# Computed effects of sequence edits on a minibinder against the pentacotripeptide-repeat region of a PRORP domain-containing protein

Target, the pentacotripeptide-repeat region of PRORP domain-containing protein (Pentapetalae): MGKDGRLDTLMKLYMEMQGYSFRPSAPMYVSMIESYVKAGKLDAALRLWDEMKRVDFRPNFGLYTMIVESHAKSGKLDTAMSTFTDMEKAGFLPTSSTYSCLLEMHAASG
Starting minibinder, the first reference: SEEEEEEEEEARRAASRASRLIRRASSALGSGRPDREVENLLQEAFLALIPLVLESEDDELIRRLARRLRRPLRAFARRRA

This is the structural model for those sequences.
């Protein structure tokens, strides 16, 4: 089964809950996004991220940082830079760690 | 490794929490507790499963807990419908 199968089990349950008109809470979005990021499933994480914003839950500093850094480390610089810009527009000040992550991605891609 | 052991211990704690929350949701449902309370317990049980996806290599445990959660979830949905 592996990690992909465990994620599939989780997503099927999530979809079932949505089908019963359960509305995901902000912590549920954060936890789901974190799970997919840690599993390297960045496309699924980004879809949940977009959904979270669409339903007017505002991501916090930690989640912005996670999306930026995970995408930078995966070579997805367009998404990383776009999210970094949105992070600043949301009023969050990126840390030196976030800048270092973006620099490391450029070095790795070089 | 120490990271793997720490992850397994965290997974055990998450499994215990998920199991307790599933039992509490089932009990609250059977006792006629308010719908909001039952819904919150079901959502918390789901949240408790998330660390297991990341921390546990026990695929069957996750499937079993998901099956256990589905029972009160479906019963609650039918009652509320």
């Amino acid at each position: 089964m592996g990690k992909d199968g465990r994620l599939d089990t989780l997503m099927k349950l999530y979809m079932e809950m949505q089908g019963y008109s359960f509305r995901p809470s902000a912590p549920m979005y954060v936890s789901m996004i974190e799970s997919y990021v840690k599993a390297g499933k960045l496309d699924a994480a980004l879809r949940l991220w977009d959904e979270m914003k669409r339903v007017d839950f505002r991501p916090n500093f930690g989640l912005y940082t996670m999306i930026v850094e995970s995408h930078a480390k995966s070579g997805k610089l367009d998404t990383a830079m776009s999210t970094f810009t949105d992070m600043e527009k949301a009023g969050f000040l990126p840390t030196s760690s976030t800048y270092s992550c973006l620099l490391e991605m450029h070095a790795a891609s070089g | 490794s120490e990271e793997e052991e720490e992850e397994e211990e965290e997974a055990r704690r998450a499994a215990s929490r998920a199991s307790r929350l599933i039992r509490r949701a089932s009990s609250a449902l059977g006792s006629g507790r308010p719908d909001r309370e039952v819904e919150n317990l079901l959502q918390e049980a789901f949240l408790a499963l998330i660390p297991l996806v990341l921390e546990s290599e026990d695929d069957e445990l996750i499937r079993r807990l998901a099956r256990r959660l589905r029972r009160p979830l479906r019963a609650f949905a039918r009652r509320r419908a």

No binding was measured: the structures, and every effect on binding described here, are model predictions.

## Trial 1: Q43E

The edit exchanged a neutral amide for an acid in the binder's helix 2. Q43 had hydrogen-bonded through its side chain to the backbone of target R23 and packed against target M28.

The variant scored about level with the reference, which kept Q43. In the model, E43 gave up the R23 bond, hydrogen-bonded to both the backbone and side chain of target S25, and touched F22, S25 and M28. One set of polar contacts probably stood in for another, with little net effect.

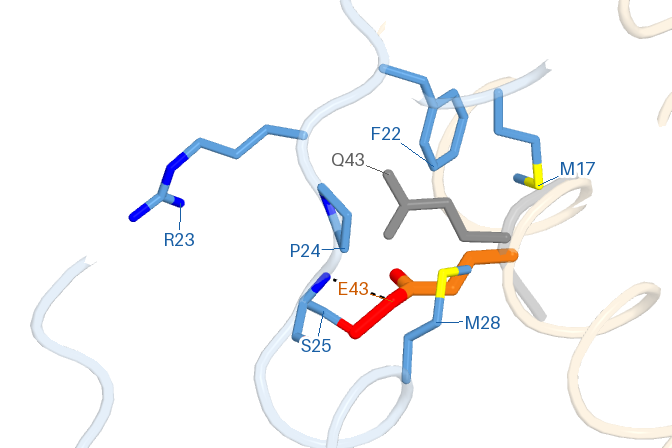
Close-up of Q43E, with the old side chain in gray, the new one in orange and target residues M17, F22, R23, P24, S25 and M28 in blue. These views use one predicted model apiece and draw its polar contacts as dashes; the text goes by what most predictions agree on, which may be fewer bonds.

## Trial 2: E39M, F46Y and A77L

Two edits fell in helix 2 and one in helix 3. E39 had rested on target F22, and A77 on target Y20. F46 had filled a greasy pocket formed by target L10, L13, Y14, M17, M28 and M32.

The combination was strongly disfavored by the calculation, and the reference stood. The model found no reliable placement for the variant, so its new contacts cannot be read. The hydroxyl that F46Y brings to a largely nonpolar pocket may have contributed, but the three edits were not separated.

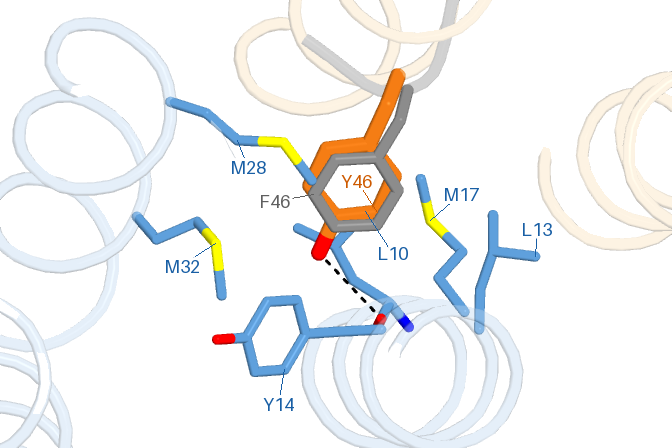
Close-up of F46Y with target residues L10, L13, Y14, M17, M28 and M32.

## Trial 3: F46I and I50V

Both edits trimmed hydrophobic side chains in helix 2. F46 had occupied the pocket described above, while I50 had touched target L10, S31 and M32.

The pair outperformed the reference in silico, and both edits were carried forward. This came despite thinner direct contact: I46 kept only Y14 and M28, and V50 only L10. Nearby, E39 gained a hydrogen bond to the backbone of target R23, and Q43 reached M17 and P24. Smaller side chains may have let these neighbors settle closer, though the separate effects of the two edits remain unknown.

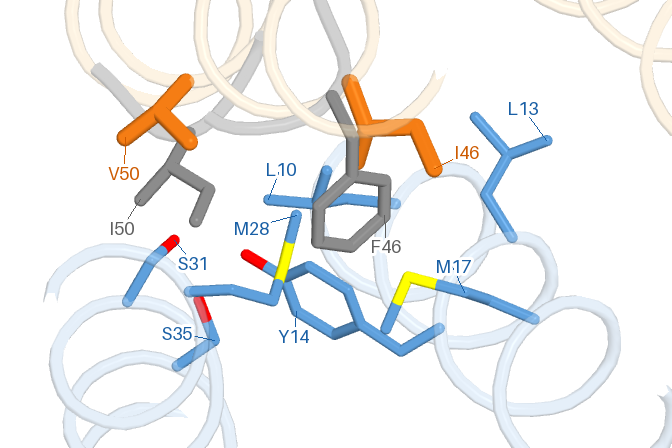
Close-up of F46I and I50V with target residues L10, L13, Y14, M17, M28, S31 and S35.

## Trial 4: E39S, Q43E and I46F

All three edits were in helix 2. E39 had touched target F22 and bonded to the R23 backbone. Q43 had packed on M17, P24 and M28, with hydrogen bonds to the backbones of R23 and S25 and to the S25 side chain. I46 had met Y14 and M28.

This variant ranked lower than the reference, which was retained. F46 regained the full greasy pocket, but S39 kept only F22, and E43 only M28 and one bond to the S25 side chain. Lost polar contacts around R23 and S25 are a likely cause, although no single edit can be blamed.

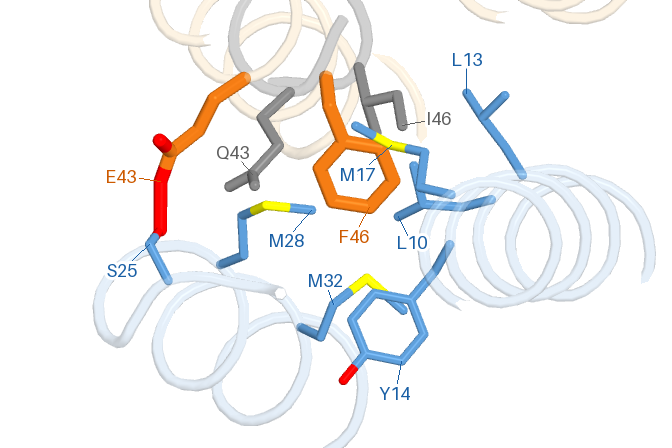
Close-up of Q43E and I46F with target residues L10, L13, Y14, M17, S25, M28 and M32.

## Trial 5: D59N, R70Q and L73Q

These helix 3 edits replaced two charged residues and one hydrophobic residue with neutral polar ones. D59 had formed a salt bridge with target R6 and a hydrogen bond to the M1 backbone. R70 had paired with target E16 and packed on L13, while L73 had rested on Y20 and F22.

The calculation placed the variant far below the reference, which did not change. No trustworthy pose emerged, so there are no new contacts to compare. Both amides remove a charge that had faced an opposite charge on the target, which probably mattered, but the trial cannot apportion the loss.

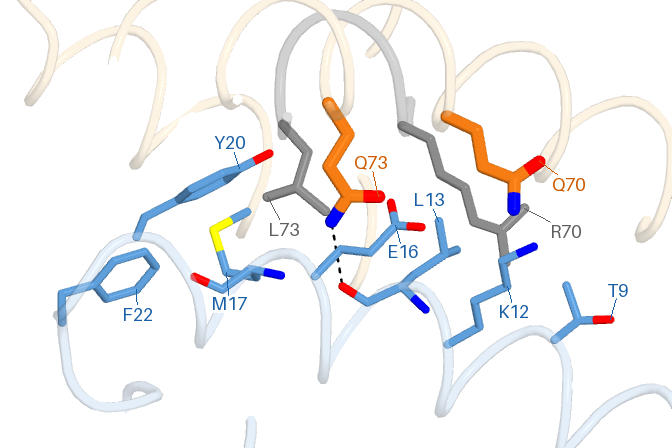
Close-up of L73Q and R70Q with target residues T9, K12, L13, E16, M17, Y20 and F22.

## Trial 6: I46M, D59W and R80N

I46, in helix 2, had touched target Y14 and M28. In helix 3, D59 had made its salt bridge with R6 and its bond to the M1 backbone, and R80 had hydrogen-bonded to the backbone of Y20.

In silico, the trio underperformed by a wide margin, leaving the reference as it was. The predicted complex was again too uncertain to show where the new side chains went. Tryptophan cannot replace the negative charge of D59 opposite R6, a plausible contributor among three untested separately.

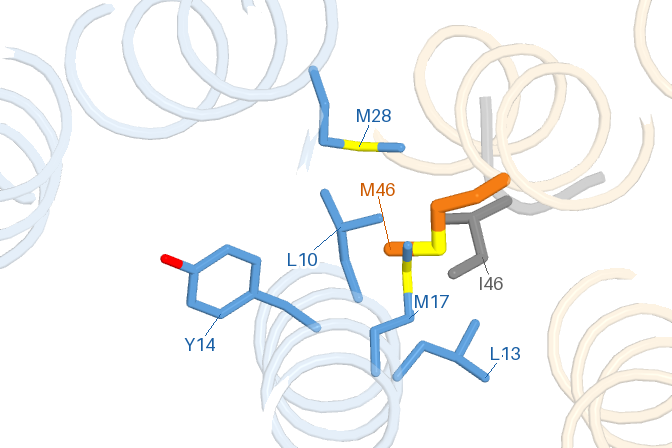
Close-up of I46M with target residues L10, L13, Y14, M17 and M28.

## Trial 7: E39I, L69H and F76V

E39, in helix 2, had touched target F22 and bonded to the R23 backbone. In helix 3, L69 had grazed L13, and F76 had packed on F22.

The variant scored below the reference, and none of its edits was kept. I39 and V76 both still met F22, and H69 packed on L13. I46 and L49 even gained hydrophobic contacts, but L42 lost F22 and Q43 lost its bonds to S25. The missing polar contacts may explain the drop, which belongs to the set as a whole.

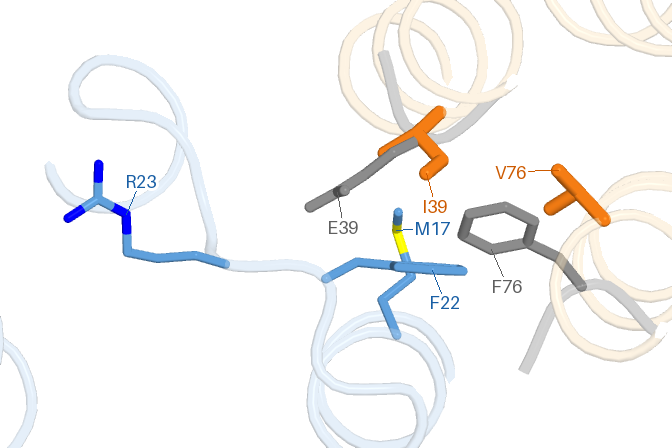
Close-up of E39I and F76V with target residues M17, F22 and R23.

## Trial 8: Q43E

This edit was made alone, now with I46 and V50 in the reference. Q43 had packed on target M17, P24 and M28 and had hydrogen-bonded to the backbones of R23 and S25 and to the S25 side chain.

The result was far lower than the reference, so Q43 stayed. E43 kept both S25 bonds and touched S25 and M28, but lost R23, M17 and P24. Elsewhere, E39 lost its R23 bond, I46 lost Y14 and L47 lost P27, while L54, A66 and L73 each gained a contact. The reduced polar contact with R23 may be part of the reason, but it hardly accounts for so large a fall.

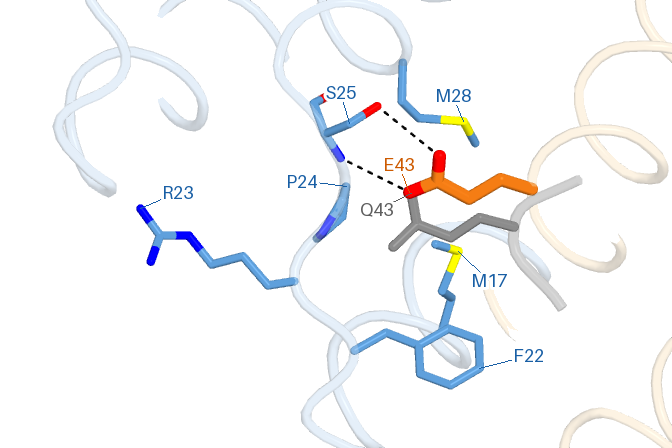
Close-up of Q43E with target residues M17, F22, R23, P24, S25 and M28.

## Trial 9: R70N

Another single edit, this one shortened a basic side chain in helix 3 and removed its charge. R70 had formed a salt bridge with target E16 and packed on E16 and L13.

The calculation disfavored N70 heavily, and R70 remained in the reference. The model no longer gave a dependable pose. Because nothing else changed, the predicted loss can be assigned to this position, and the missing positive charge opposite E16 is the likely reason.

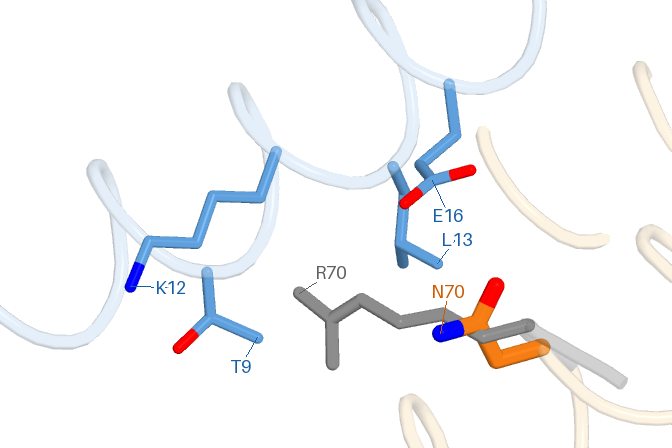
Close-up of R70N with target residues T9, K12, L13 and E16.

## Trial 10: R36H, V50I and E57D

R36, in helix 2, had sat near target R23, a pairing of like charges. V50, in the same helix, had packed on L10, and E57, in the loop before helix 3, had lain at the edge of R6.

The set ranked lower, and the reference was unchanged. I50 recovered contact with S31 while keeping L10, H36 made no lasting contact, and D57 stayed marginal. I46 lost Y14, whereas L73 gained E16. These modest shifts do not clearly explain the outcome; extra contact from the larger I50 was evidently not enough to lift the set.

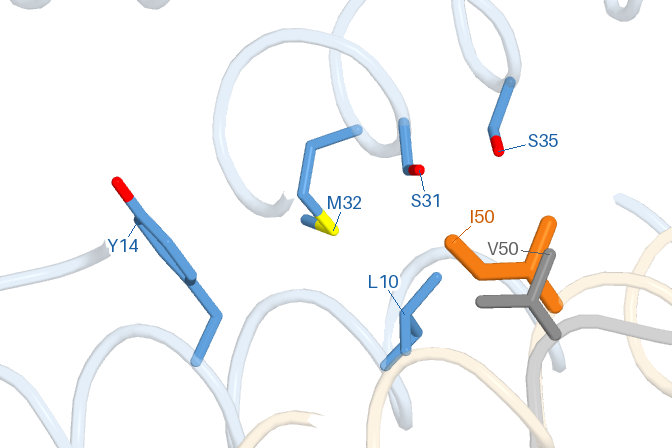
Close-up of V50I with target residues L10, Y14, S31, M32 and S35.

## Trial 11: I46F, L49F and F76W

Each edit installed a larger aromatic side chain. In helix 2, I46 had touched target Y14 and M28, and L49 had only skirted L13. In helix 3, F76 had packed on F22.

The trio scored above the reference, and all three edits were carried forward. F46 again reached L10, L13, Y14, M17, M28 and M32, F49 packed on L10 and L13, and W76 held F22. V50 and L54 also gained contacts, although E39 lost its R23 bond and Q43 lost M17 and P24. Broader aromatic coverage of a hydrophobic surface is the probable benefit, shared among edits that were not tested apart.

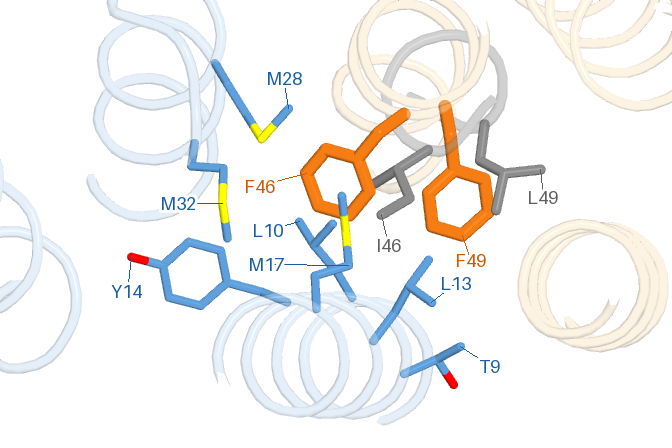
Close-up of I46F and L49F with target residues T9, L10, L13, Y14, M17, M28 and M32.

## Trial 12: Q43L and S56E

Q43, in helix 2, had touched target F22, S25 and M28 and hydrogen-bonded to S25's backbone and side chain. S56, in the loop, had bonded to R6 through its own backbone.

The pair came out roughly even with the reference, which was kept. L43 lost the S25 bonds but still packed on F22 and M28, while E56 preserved the backbone bond to R6. Retained hydrophobic contact may have offset the lost polar contact, unless S56E masked a cost.

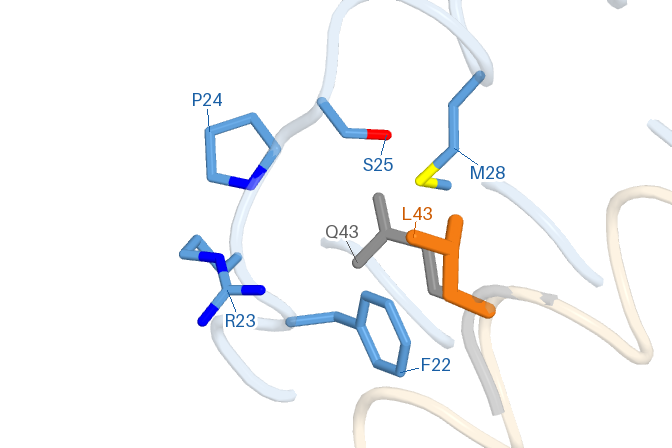
Close-up of Q43L with target residues F22, R23, P24, S25 and M28.

## Trial 13: E39D, P51E and D58N

E39 had packed on target F22. P51, also in helix 2, had brushed S31, and D58, in the loop, had sat at the margin of R6.

The variant fell below the reference, which stayed in place. D39 still met F22 and E51 still brushed S31, but N58 lost R6. V53 also lost its backbone bond to R6 and its packing on L7, and Q43 lost the S25 backbone. Weaker contact around R6 may have lowered the prediction, with no edit isolated.

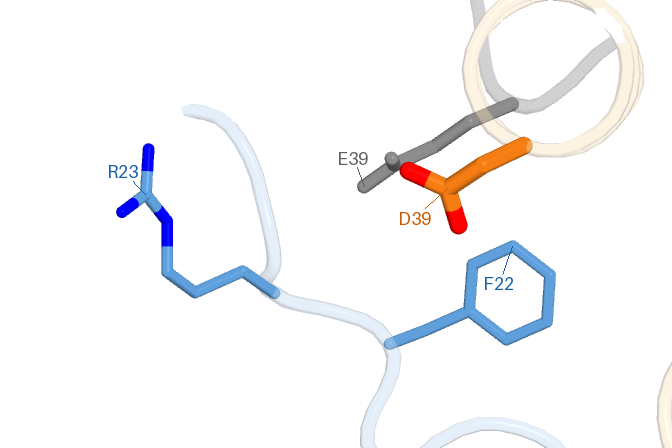
Close-up of E39D with target residues F22 and R23.

## Trial 14: V50L and R74S

V50, in helix 2, had packed on target L10, S31 and M32. R74, in helix 3, had formed a salt bridge with E16 and lain against Y20.

Predicted performance dropped sharply, and neither edit was adopted. L50 kept all the contacts of V50, but S74 lost the salt bridge and barely reached Y20. L42, L47 and L54 each lost a contact as well. The short, uncharged serine is a reasonable suspect, although V50L was never tested alone.

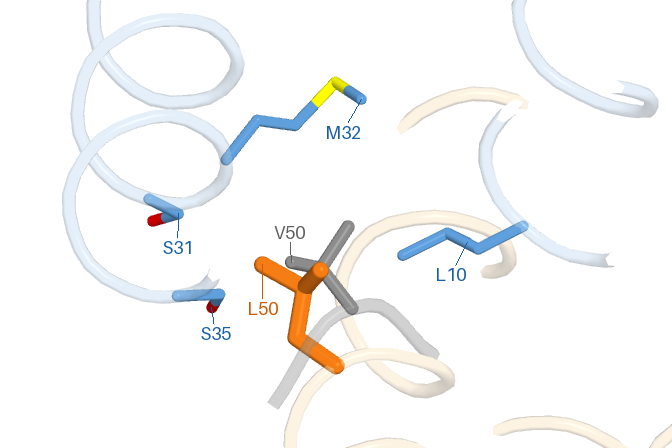
Close-up of V50L with target residues L10, S31, M32 and S35.

## Trial 15: Q43E

The single edit was made with F46, F49, V50 and W76 in the reference. Q43 had packed on target F22, S25 and M28 and hydrogen-bonded to the backbone and side chain of S25.

This time the calculation favored E43, which joined the reference. It kept the bond to the S25 side chain and the packing on M28, but lost F22 and the S25 backbone, and V50 lost M32. The contacts do not explain the gain.

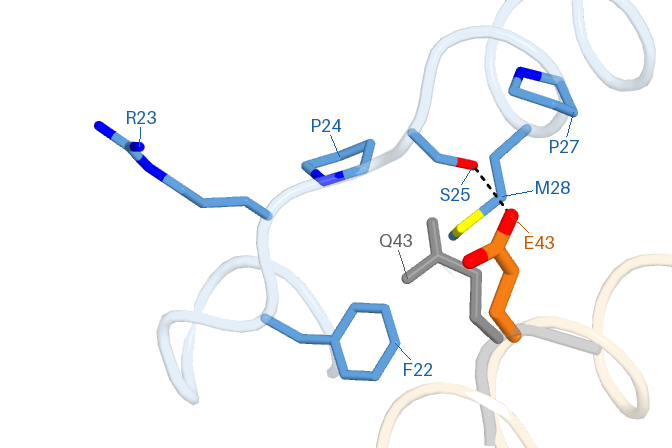
Close-up of Q43E with target residues F22, R23, P24, S25, P27 and M28.

## Trial 16: E39L, R63D and W76F

E39 and W76 had both packed on target F22, from helices 2 and 3 respectively. R63, in helix 3, had lain at the fringe of M1 and T9.

The set ranked far lower, and the reference was unchanged. L39 and F76 nevertheless still touched F22, and D63 gained a hydrogen bond to T9. The listed contacts therefore do not account for the fall, and the edits cannot be ranked against one another.

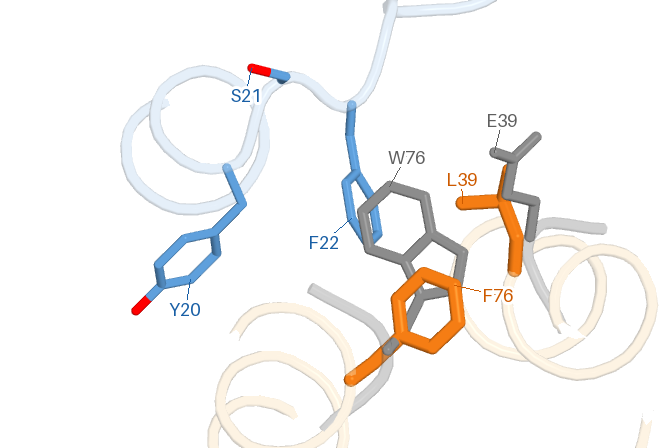
Close-up of W76F and E39L with target residues Y20, S21 and F22.

## Best design

The best-scoring design was the reference from trial 15. It differed from the start by Q43E, L49F, I50V and F76W, and was predicted to outperform it by a wide margin.

Best design: SEEEEEEEEEARRAASRASRLIRRASSALGSGRPDREVENLLEEAFLAFVPLVLESEDDELIRRLARRLRRPLRAWARRRA

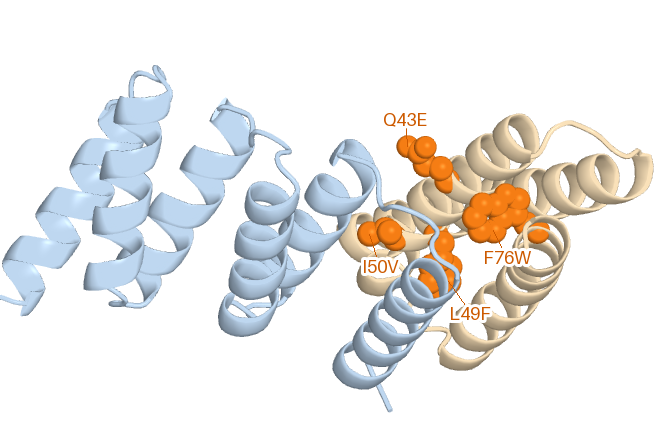
The whole final complex, with the target in pale blue, the binder in pale orange and the side chains that differ from the start as orange spheres.

## What this target wants from a binder

The predictions favor a hydrophobic helix 2 against the target's L10, L13, Y14, M17, M28 and M32. F46 and F49 cover this surface in the best design. I46 also served in an earlier improvement, so phenylalanine at 46 is not an absolute need. V50 belonged to that same improvement; isoleucine and leucine there appeared only in disfavored sets, which makes valine a sensible but unproven choice.

Charge matching is the clearest lesson in helix 3. A basic residue at 70 suits target E16: R70N alone was heavily disfavored, and R70Q failed within a set. An acid at 59 suits target R6, since both sets that removed it fell far, though neither isolated it. R74 also appears worth keeping near E16 and Y20, with the same caution.

Around target F22, the predictions favor a large aromatic at 76, because tryptophan arrived in an improved set and valine or a return to phenylalanine came in disfavored ones. E39 is best left alone: every set that changed it scored lower, but none tested it singly.

Position 43 depends on its surroundings. Glutamate alone was neutral, then strongly disfavored, then favored as the neighboring residues changed, so it should be retested whenever they do. The main things to avoid are neutralizing the charges that face E16 and R6, and judging an edit by its contacts alone.